# Tuning a helical minibinder against a putative gamma-glutamylcyclotransferase

A glutamine stands out among the leucines, valines and alanines at this site on the target, a putative gamma-glutamylcyclotransferase from Pseudomonadota. It projects from a helix, next to strands that carry both hydrophobic side chains and arginines.

Target sequence: MKIFVYGTLADKDAFGRCAGRPLRHEPVPARLHGFARVKLRGARYPTLRRAPGAQVPGMVMRINADMLVRLQAYESVRYRLMRVRLAAADGAHRALVFMGDAPTRILWAPDLRLMTLRSRSF

Starting binder, 92 residues: NKEDEKESEKYTVKYFKKIIDYLEKNGGDKKLLKIFKKAEKLFSKLDKKSLKEVSKLLEEARKKIKDKNAKKLSLLLSLLYTAFFFFIEENQ

Structure prediction before any mutation:
């Protein structure tokens, strides 16, 4: 199974720690077209909003069911799985992505303080 | 792959049992309990028609729970839905 991560979990080691085991495959850089990476309302974490002409950089991770369940339990109930199609150097990828329930219109950018915090998000 | 499908099936069964047990022990909404019991039974059949109906039932349950302030129930449903969604993707 493939999952697209676009926030602070877009790092192999950080992802493995939150998902409860090391990744077996290298993450693949990818872009999600037609969306913008925005702040989730009332949180420091990102989500996605439909935005024609925009795109979101991120990483494709190969995961199993145990890792996915642990990631869902680690994150809030505010995120749900959606199907997406991604562009990468080796072609198109089909993947799942966690999308939050209350996207804002405020672009989200990584903050170095968030990258060092215990709390990480998709 | 078959290993990922079996694992996600196992988690889906586990969370069906947990959410039904939670509702029975905590005097949960009778309509919600009927939805989850029906979805569990249909899931066990594993045919495409039954699995499509499970998807509809879980989305219906999500709407009903979102209208109620039930943090534990919301968490259990999110875990169930995520396990089921993974299973559907591997079962293709």
């Amino acid at each position: 199974m493939k999952i697209f991560v676009y926030g602070t979990l877009a790092d192999k080691d950080a992802f493995g720690r939150c998902a409860g085991r090391p990744l077996r495959h290298e993450p693949v850089p990818a872009r999600l077209h037609g969306f913008a990476r925005v702040k989730l309302r009332g949180a420091r974490y990102p989500t996605l909003r439909r935005a024609p002409g925009a795109q979101v950089p991120g990483m494709v991770m190969r995961i199993n069911a145990d890792m996915l369940v642990r990631l869902q339990a680690y994150e809030s109930v505010r995120y749900r799985l959606m199907r997406v199609r991604l562009a990468a150097a080796d072609g198109a990828h089909r993947a799942l992505v966690f999308m939050g329930d209350a996207p804002t219109r405020i672009l989200w950018a990584p903050d170095l303080r968030l990258m060092t915090l215990r709390s990480r998000s998709f | 792959n078959k290993e990922d499908e079996k694992e996600s099936e196992k988690y889906t069964v586990k969370y069906f049992k947990k959410i039904i047990d939670y509702l029975e022990k905590n005097g949960g909404d009778k309509k919600l309990l009927k939805i989850f019991k029906k979805a569990e039974k249909l899931f066990s059949k594993l045919d495409k028609k039954s699995l499509k109906e499970v998807s509809k039932l879980l989305e219906e349950a999500r709407k009903k729970i979102k209208d109620k302030n039930a943090k534990k129930l919301s968490l259990l449903l999110s875990l169930l839905y995520t396990a089921f969604f993974f299973f559907i993707e591997e079962n293709q």

Every verdict on binding here comes from a computed assessment of a modelled interface, so neither structures nor outcomes are measured.

The glutamine is target Gln72. Binder helix 4 meets it with Ser78, Leu79 and Thr82, and reaches the target's strands with Phe85, Phe86, Glu89 and Glu90. Binder helix 1 lies against target Ala65, Asp66 and Val69, while helix 3 faces target Arg80. Each design is made from the running best, initially the starting binder, and compared with it.

1. E89V is predicted to be neutral. Binder Glu89, near the end of helix 4, touches target Met1 and Leu96 and forms a salt bridge with Arg83. Valine keeps only the Met1 contact, which suggests that the bridge brings little net benefit. The substitution is not kept.

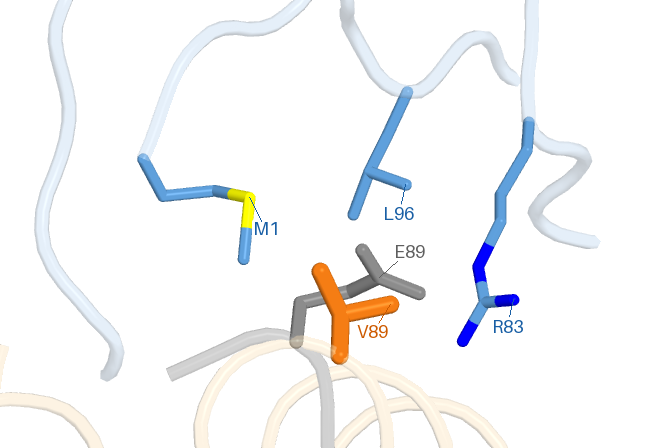
E89V with target Met1, Arg83 and Leu96, showing the old side chain in gray, the new in orange and the target's residues in blue. Dashes in these pictures mark polar contacts in a single prediction; a bond that most other predictions lack is treated as absent in the text.

2. S74Y is predicted to impair binding. Ser74 on binder helix 4 rests against target Val77, in a loop, whereas tyrosine finds no lasting partner. The binder shifts, separating its Ser78 from target Gln72 and its Thr82 from target Leu68. The ring may be too bulky for the original arrangement.

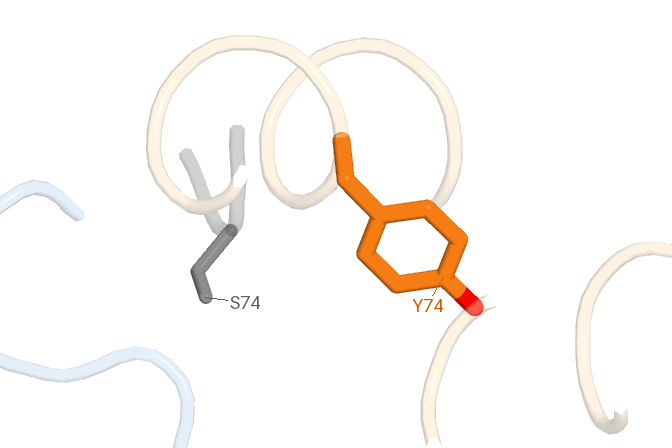
S74Y, with the old binder superimposed on the new pose and no target residue near enough to draw.

3. With L79Q, predicted affinity falls. Binder Leu79 lies against target Gln72 and Ala73, but the glutamine variant docks differently, with the new side chain beside target Arg113. A polar amide is probably a poor replacement for leucine on this helical surface.

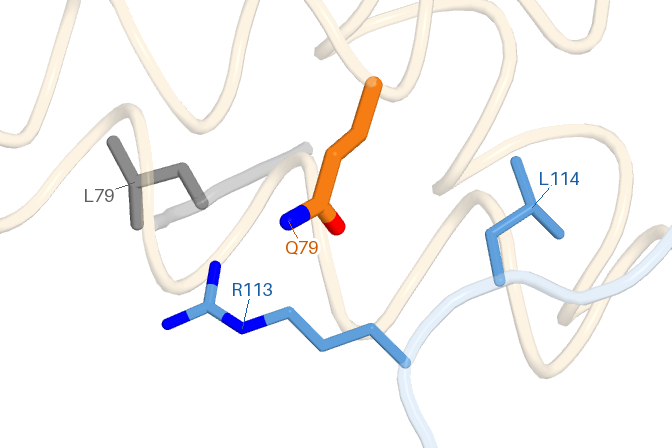
L79Q with target Arg113 and Leu114, the old binder superimposed on the new pose.

4. T82L is predicted to destabilize the complex severely. Binder Thr82 fits among target Leu68, Gln72 and Leu81 and hydrogen-bonds to Gln72. With leucine, the binder can no longer be placed reliably. The missing hydroxyl, the added bulk or both could be responsible.

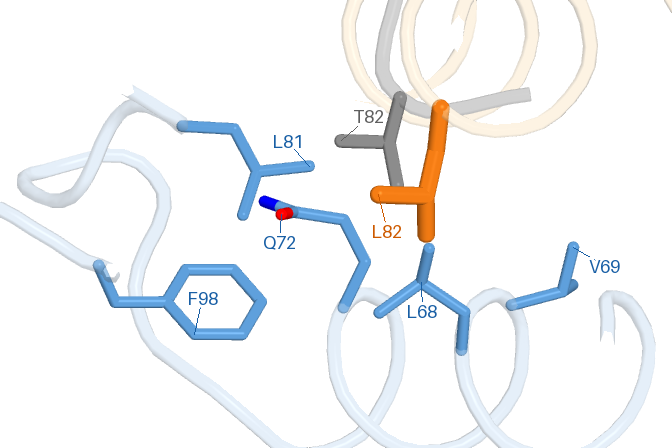
T82L with target Leu68, Val69, Gln72, Leu81 and Phe98.

5. A83E is predicted to be strongly deleterious. Ala83 on binder helix 4 only grazes target Val69, yet glutamate leaves the binding mode uncertain. A likely reason is that a long, charged side chain is hard to accommodate beside a hydrophobic surface, even where the original residue makes little contact.

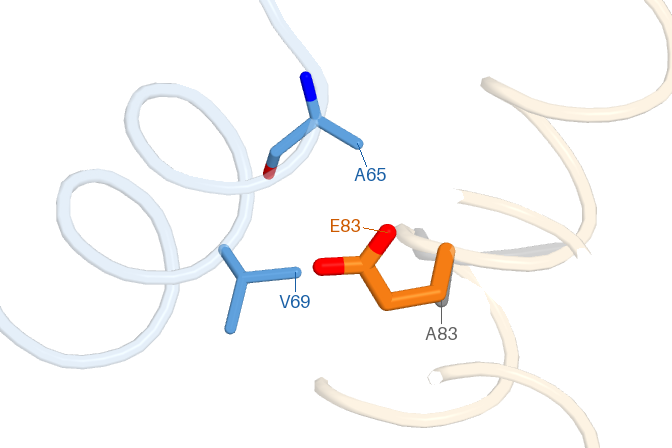
A83E with target Ala65 and Val69, the variant superimposed on the earlier pose.

6. Predicted affinity falls sharply with S78D+T82F. Binder Ser78 and Thr82 both touch target Gln72, and replacing them yields no dependable model of the complex. One substitution adds charge and the other trades a hydrogen-bonding group for a large ring, but their effects cannot be separated.

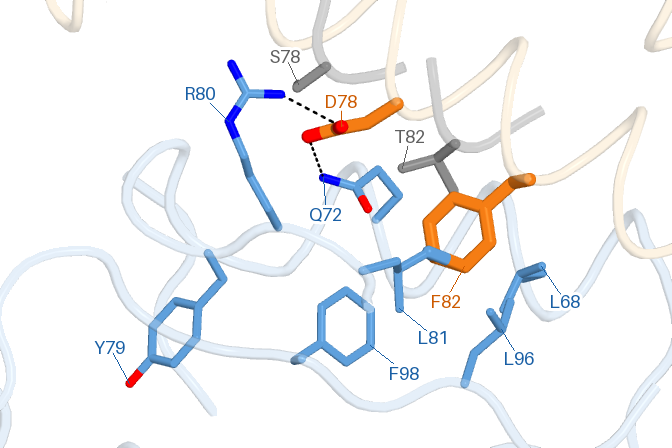
S78D+T82F with nearby target residues, including Leu68, Gln72, Arg80 and Leu81.

7. L79G is predicted to impair binding greatly. Glycine removes the binder side chain that covers target Gln72 and Ala73, and no convincing docked arrangement remains. Its flexible backbone may also weaken helix 4.

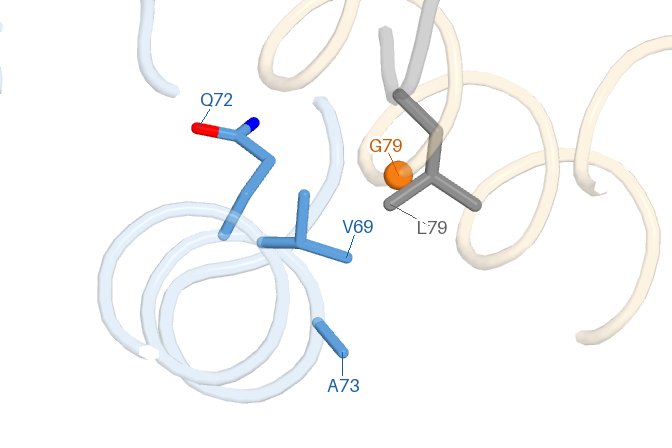
L79G with target Val69, Gln72 and Ala73.

8. L79N is predicted to destabilize the complex. Asparagine gives up leucine's packing and hydrogen-bonds to the backbone of target Leu81. The binder moves, and its Tyr11 loses a hydrogen bond to target Asp66. The new polar contact apparently cannot repay the loss of nonpolar packing.

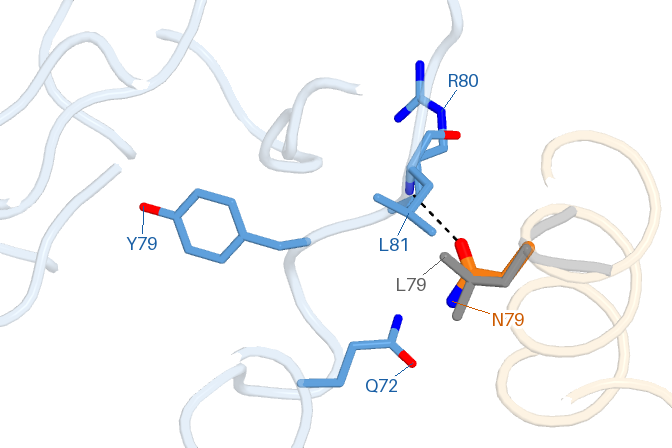
L79N with target Gln72, Tyr79, Arg80 and Leu81, the old binder superimposed on the new pose.

9. L79A+T82D is predicted to be highly deleterious. The binder's position on the target becomes uncertain. Alanine offers less surface to target Gln72 and Ala73, while aspartate would bring a charge close to target Leu68 and Leu81. Either change could account for the result.

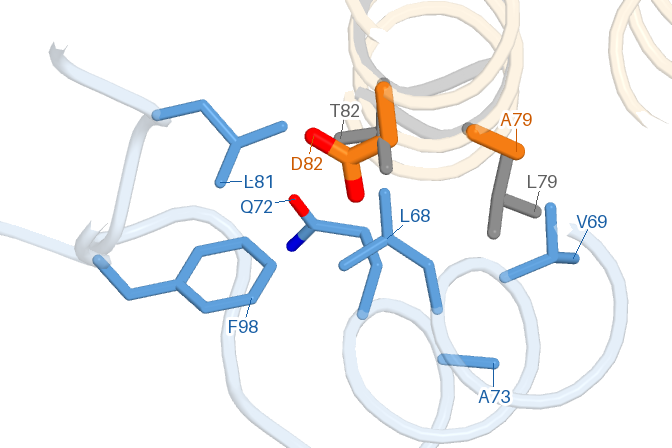
L79A+T82D with target residues including Leu68, Gln72, Ala73 and Leu81, the variant superimposed on the earlier pose.

10. E59A leaves predicted affinity about the same. Glu59 on binder helix 3 forms a salt bridge with target Arg80, and alanine makes no persistent contact. Surface ion pairs often contribute little because water competes for both charges, which may apply here. The starting binder remains the running best.

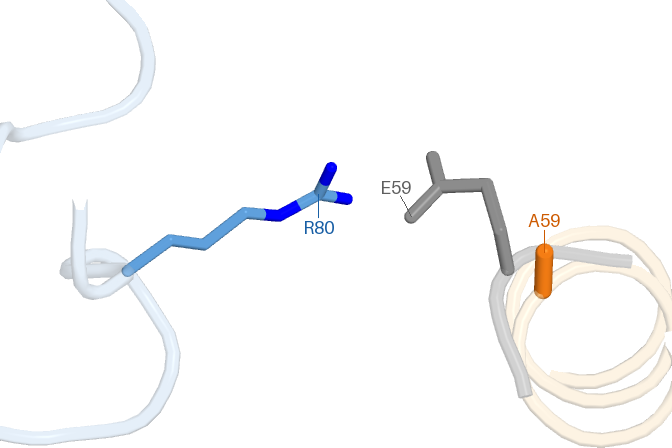
E59A with target Arg80.

11. L75F is predicted to improve binding. Leu75 on binder helix 4 touches only target Val77, whereas phenylalanine spans Val77 and Ala73. Binder Ser78 also gains contact with Val77. The broader side chain seems to cover this nonpolar patch more fully, and the design becomes the running best.

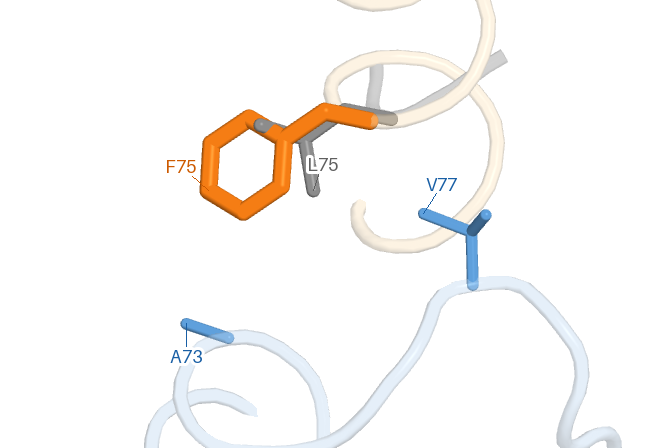
L75F with target Ala73 and Val77.

12. With Y11L, predicted affinity rises. On binder helix 1, leucine keeps tyrosine's contacts with target Ala65 and Asp66 but loses Val69 and the hydrogen bond to Asp66. Binder Leu79 and Thr82 now reach target Val69, and binder Glu7 reaches target Asn64, although Phe75 and Ser78 part from target Val77. The smaller residue may let helix 4 settle against the target helix. Y11L is carried forward with L75F.

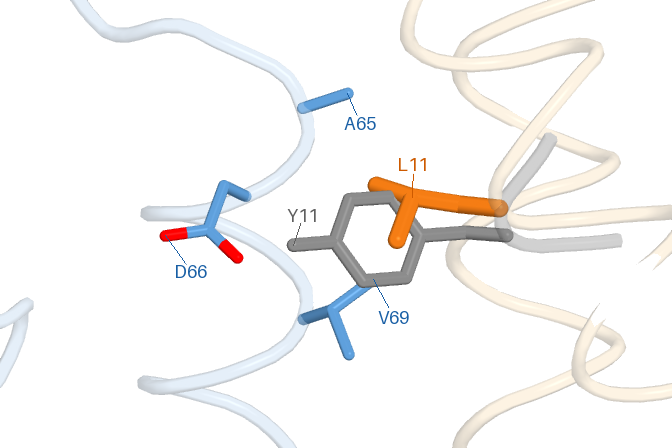
Y11L with target Ala65, Asp66 and Val69.

13. E89R is predicted to destabilize the complex greatly. Arginine still touches target Met1, Arg83 and Leu96, but the salt bridge to Arg83 gives way to neighboring positive charges. Repulsion plausibly explains the wider disruption, in which binder Phe85 loses target Arg83, binder Thr82 loses target Leu81, and binder Glu59 loses its bridge to target Arg80.

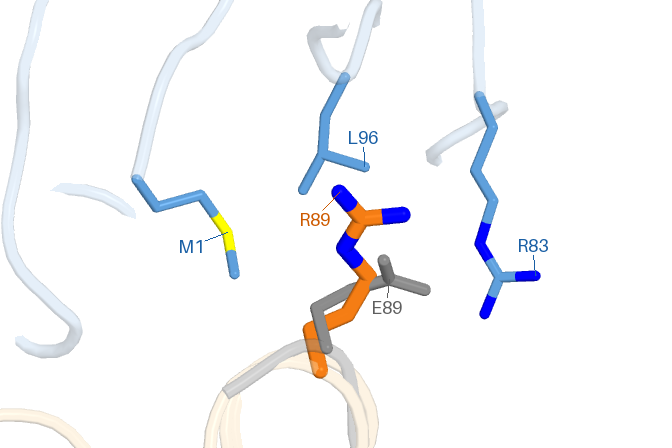
E89R with target Met1, Arg83 and Leu96.

14. Y81D+E89V is predicted to be beneficial. Tyr81 on binder helix 4 hardly reaches target Arg80, whereas aspartate forms a salt bridge with it. Binder Val89 gives up the bridge to target Arg83 but stays against Met1, Arg83 and Leu96. Binder Ser78 regains target Val77, and binder Phe85 adds target Met82. The new ion pair is a tempting explanation, but the neutral prediction for E89V alone comes from a different background, so neither substitution can take sole credit. Both enter the running best.

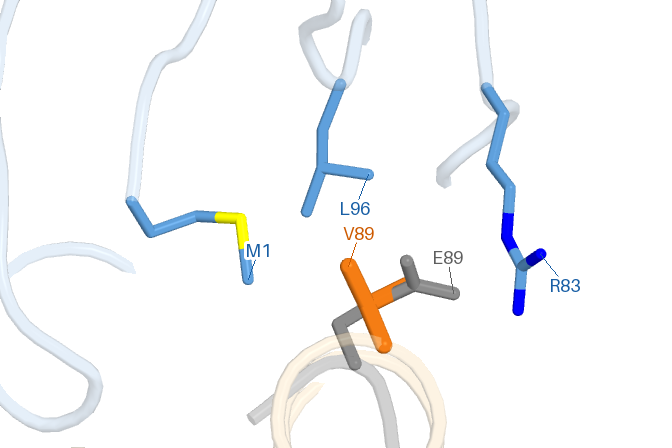
E89V with target Met1, Arg83 and Leu96.

15. S78N is predicted to impair binding severely. Binder Ser78 fits against target Gln72 and Val77. Asparagine keeps the former contact and replaces the latter with a hydrogen bond to the Val77 backbone. Meanwhile, binder Glu7 loses target Asn64 and its hydrogen bond to the Ala65 backbone. The larger side chain may disturb the fit, though these contacts hardly explain so large an effect.

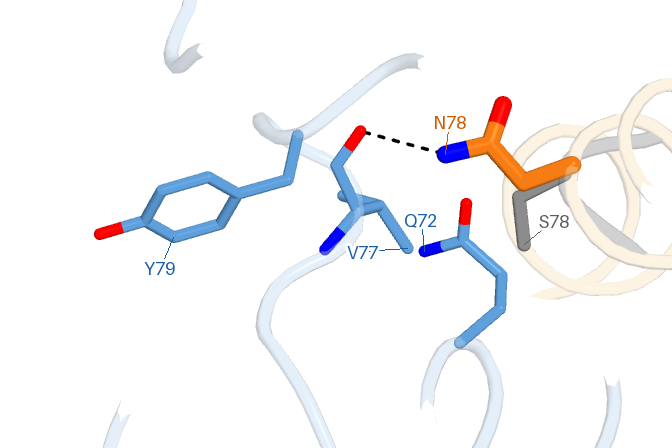
S78N with target Gln72, Val77 and Tyr79.

16. Predicted affinity falls with E59Q. Glutamine loses the salt bridge to target Arg80, and binder Glu7 again loses its Asn64 contact and its hydrogen bond to target Ala65. Since E59A removes the same bridge with no predicted cost, charge loss alone is an incomplete explanation. The changed background or glutamine itself may matter.

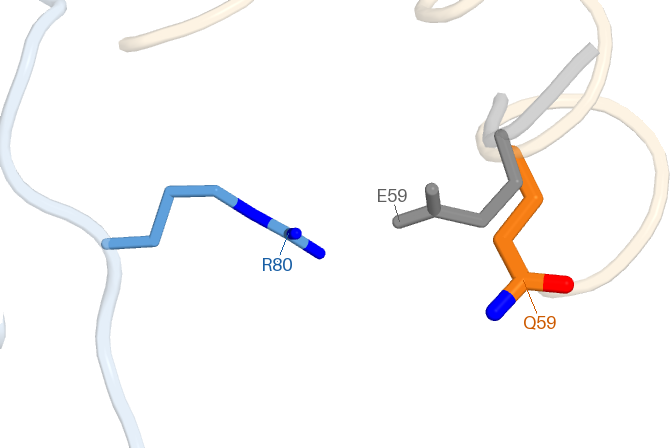
E59Q with target Arg80.

17. L79K is predicted to be deleterious. Binder Leu79 now touches target Val69, Gln72 and Ala73. Lysine keeps Val69 and Gln72 and hydrogen-bonds to the Val69 backbone, but loses Ala73. Binder Lys71 and Phe75 gain target Tyr74, while binder Ser78 loses its packing and Phe85 leaves target Met82. Once more, leucine's nonpolar shape appears to suit this surface better.

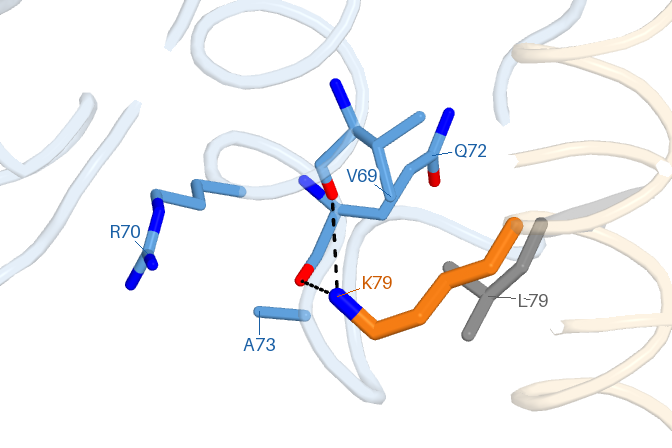
L79K with target Val69, Arg70, Gln72 and Ala73.

The best overall is design 14, which carries Y11L+L75F+Y81D+E89V. It is predicted to bind far better than the starting binder, and its interface is modelled with confidence.

Final sequence: NKEDEKESEKLTVKYFKKIIDYLEKNGGDKKLLKIFKKAEKLFSKLDKKSLKEVSKLLEEARKKIKDKNAKKLSFLLSLLDTAFFFFIVENQ

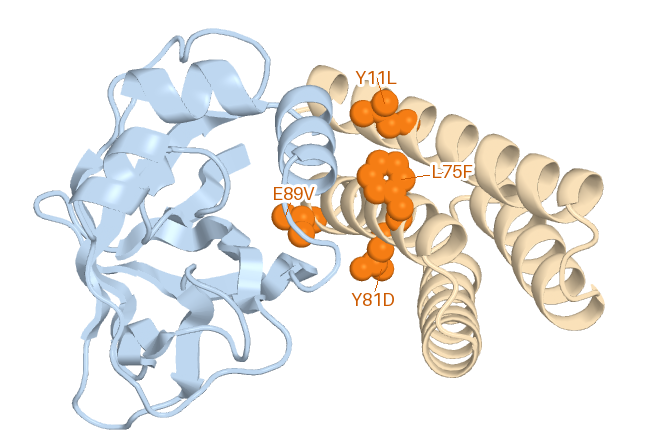
The final complex, with the target in pale blue, the binder in pale orange and side chains that differ from the start as orange spheres.

For this target, the predictions favor an interface carried by binder helix 4 and closely fitted around target Gln72. They favor a small serine at binder position 78, a hydrophobic leucine at 79, and a threonine at 82 that both packs and hydrogen-bonds, with a small alanine beside it at 83. At the edges, they prefer phenylalanine at binder position 75, over target Ala73 and Val77, and leucine at 11, against target Ala65 and Asp66. Binder Phe85 and Phe86 supply broad aromatic contact in the models, although no design tests alternatives.

Near the target's arginines, the predictions favor acidic residues at binder positions 59 and 81 facing Arg80, with mixed evidence for the first and only a paired substitution supporting the second. Binder position 89 accepts valine or glutamate beside target Arg83, but a positive charge there is best avoided. The predictions also argue against bulk at binder positions 74, 78 and 82, an acidic side chain at 83, and polar residues or glycine at 79, even when the replacement offers a new hydrogen bond.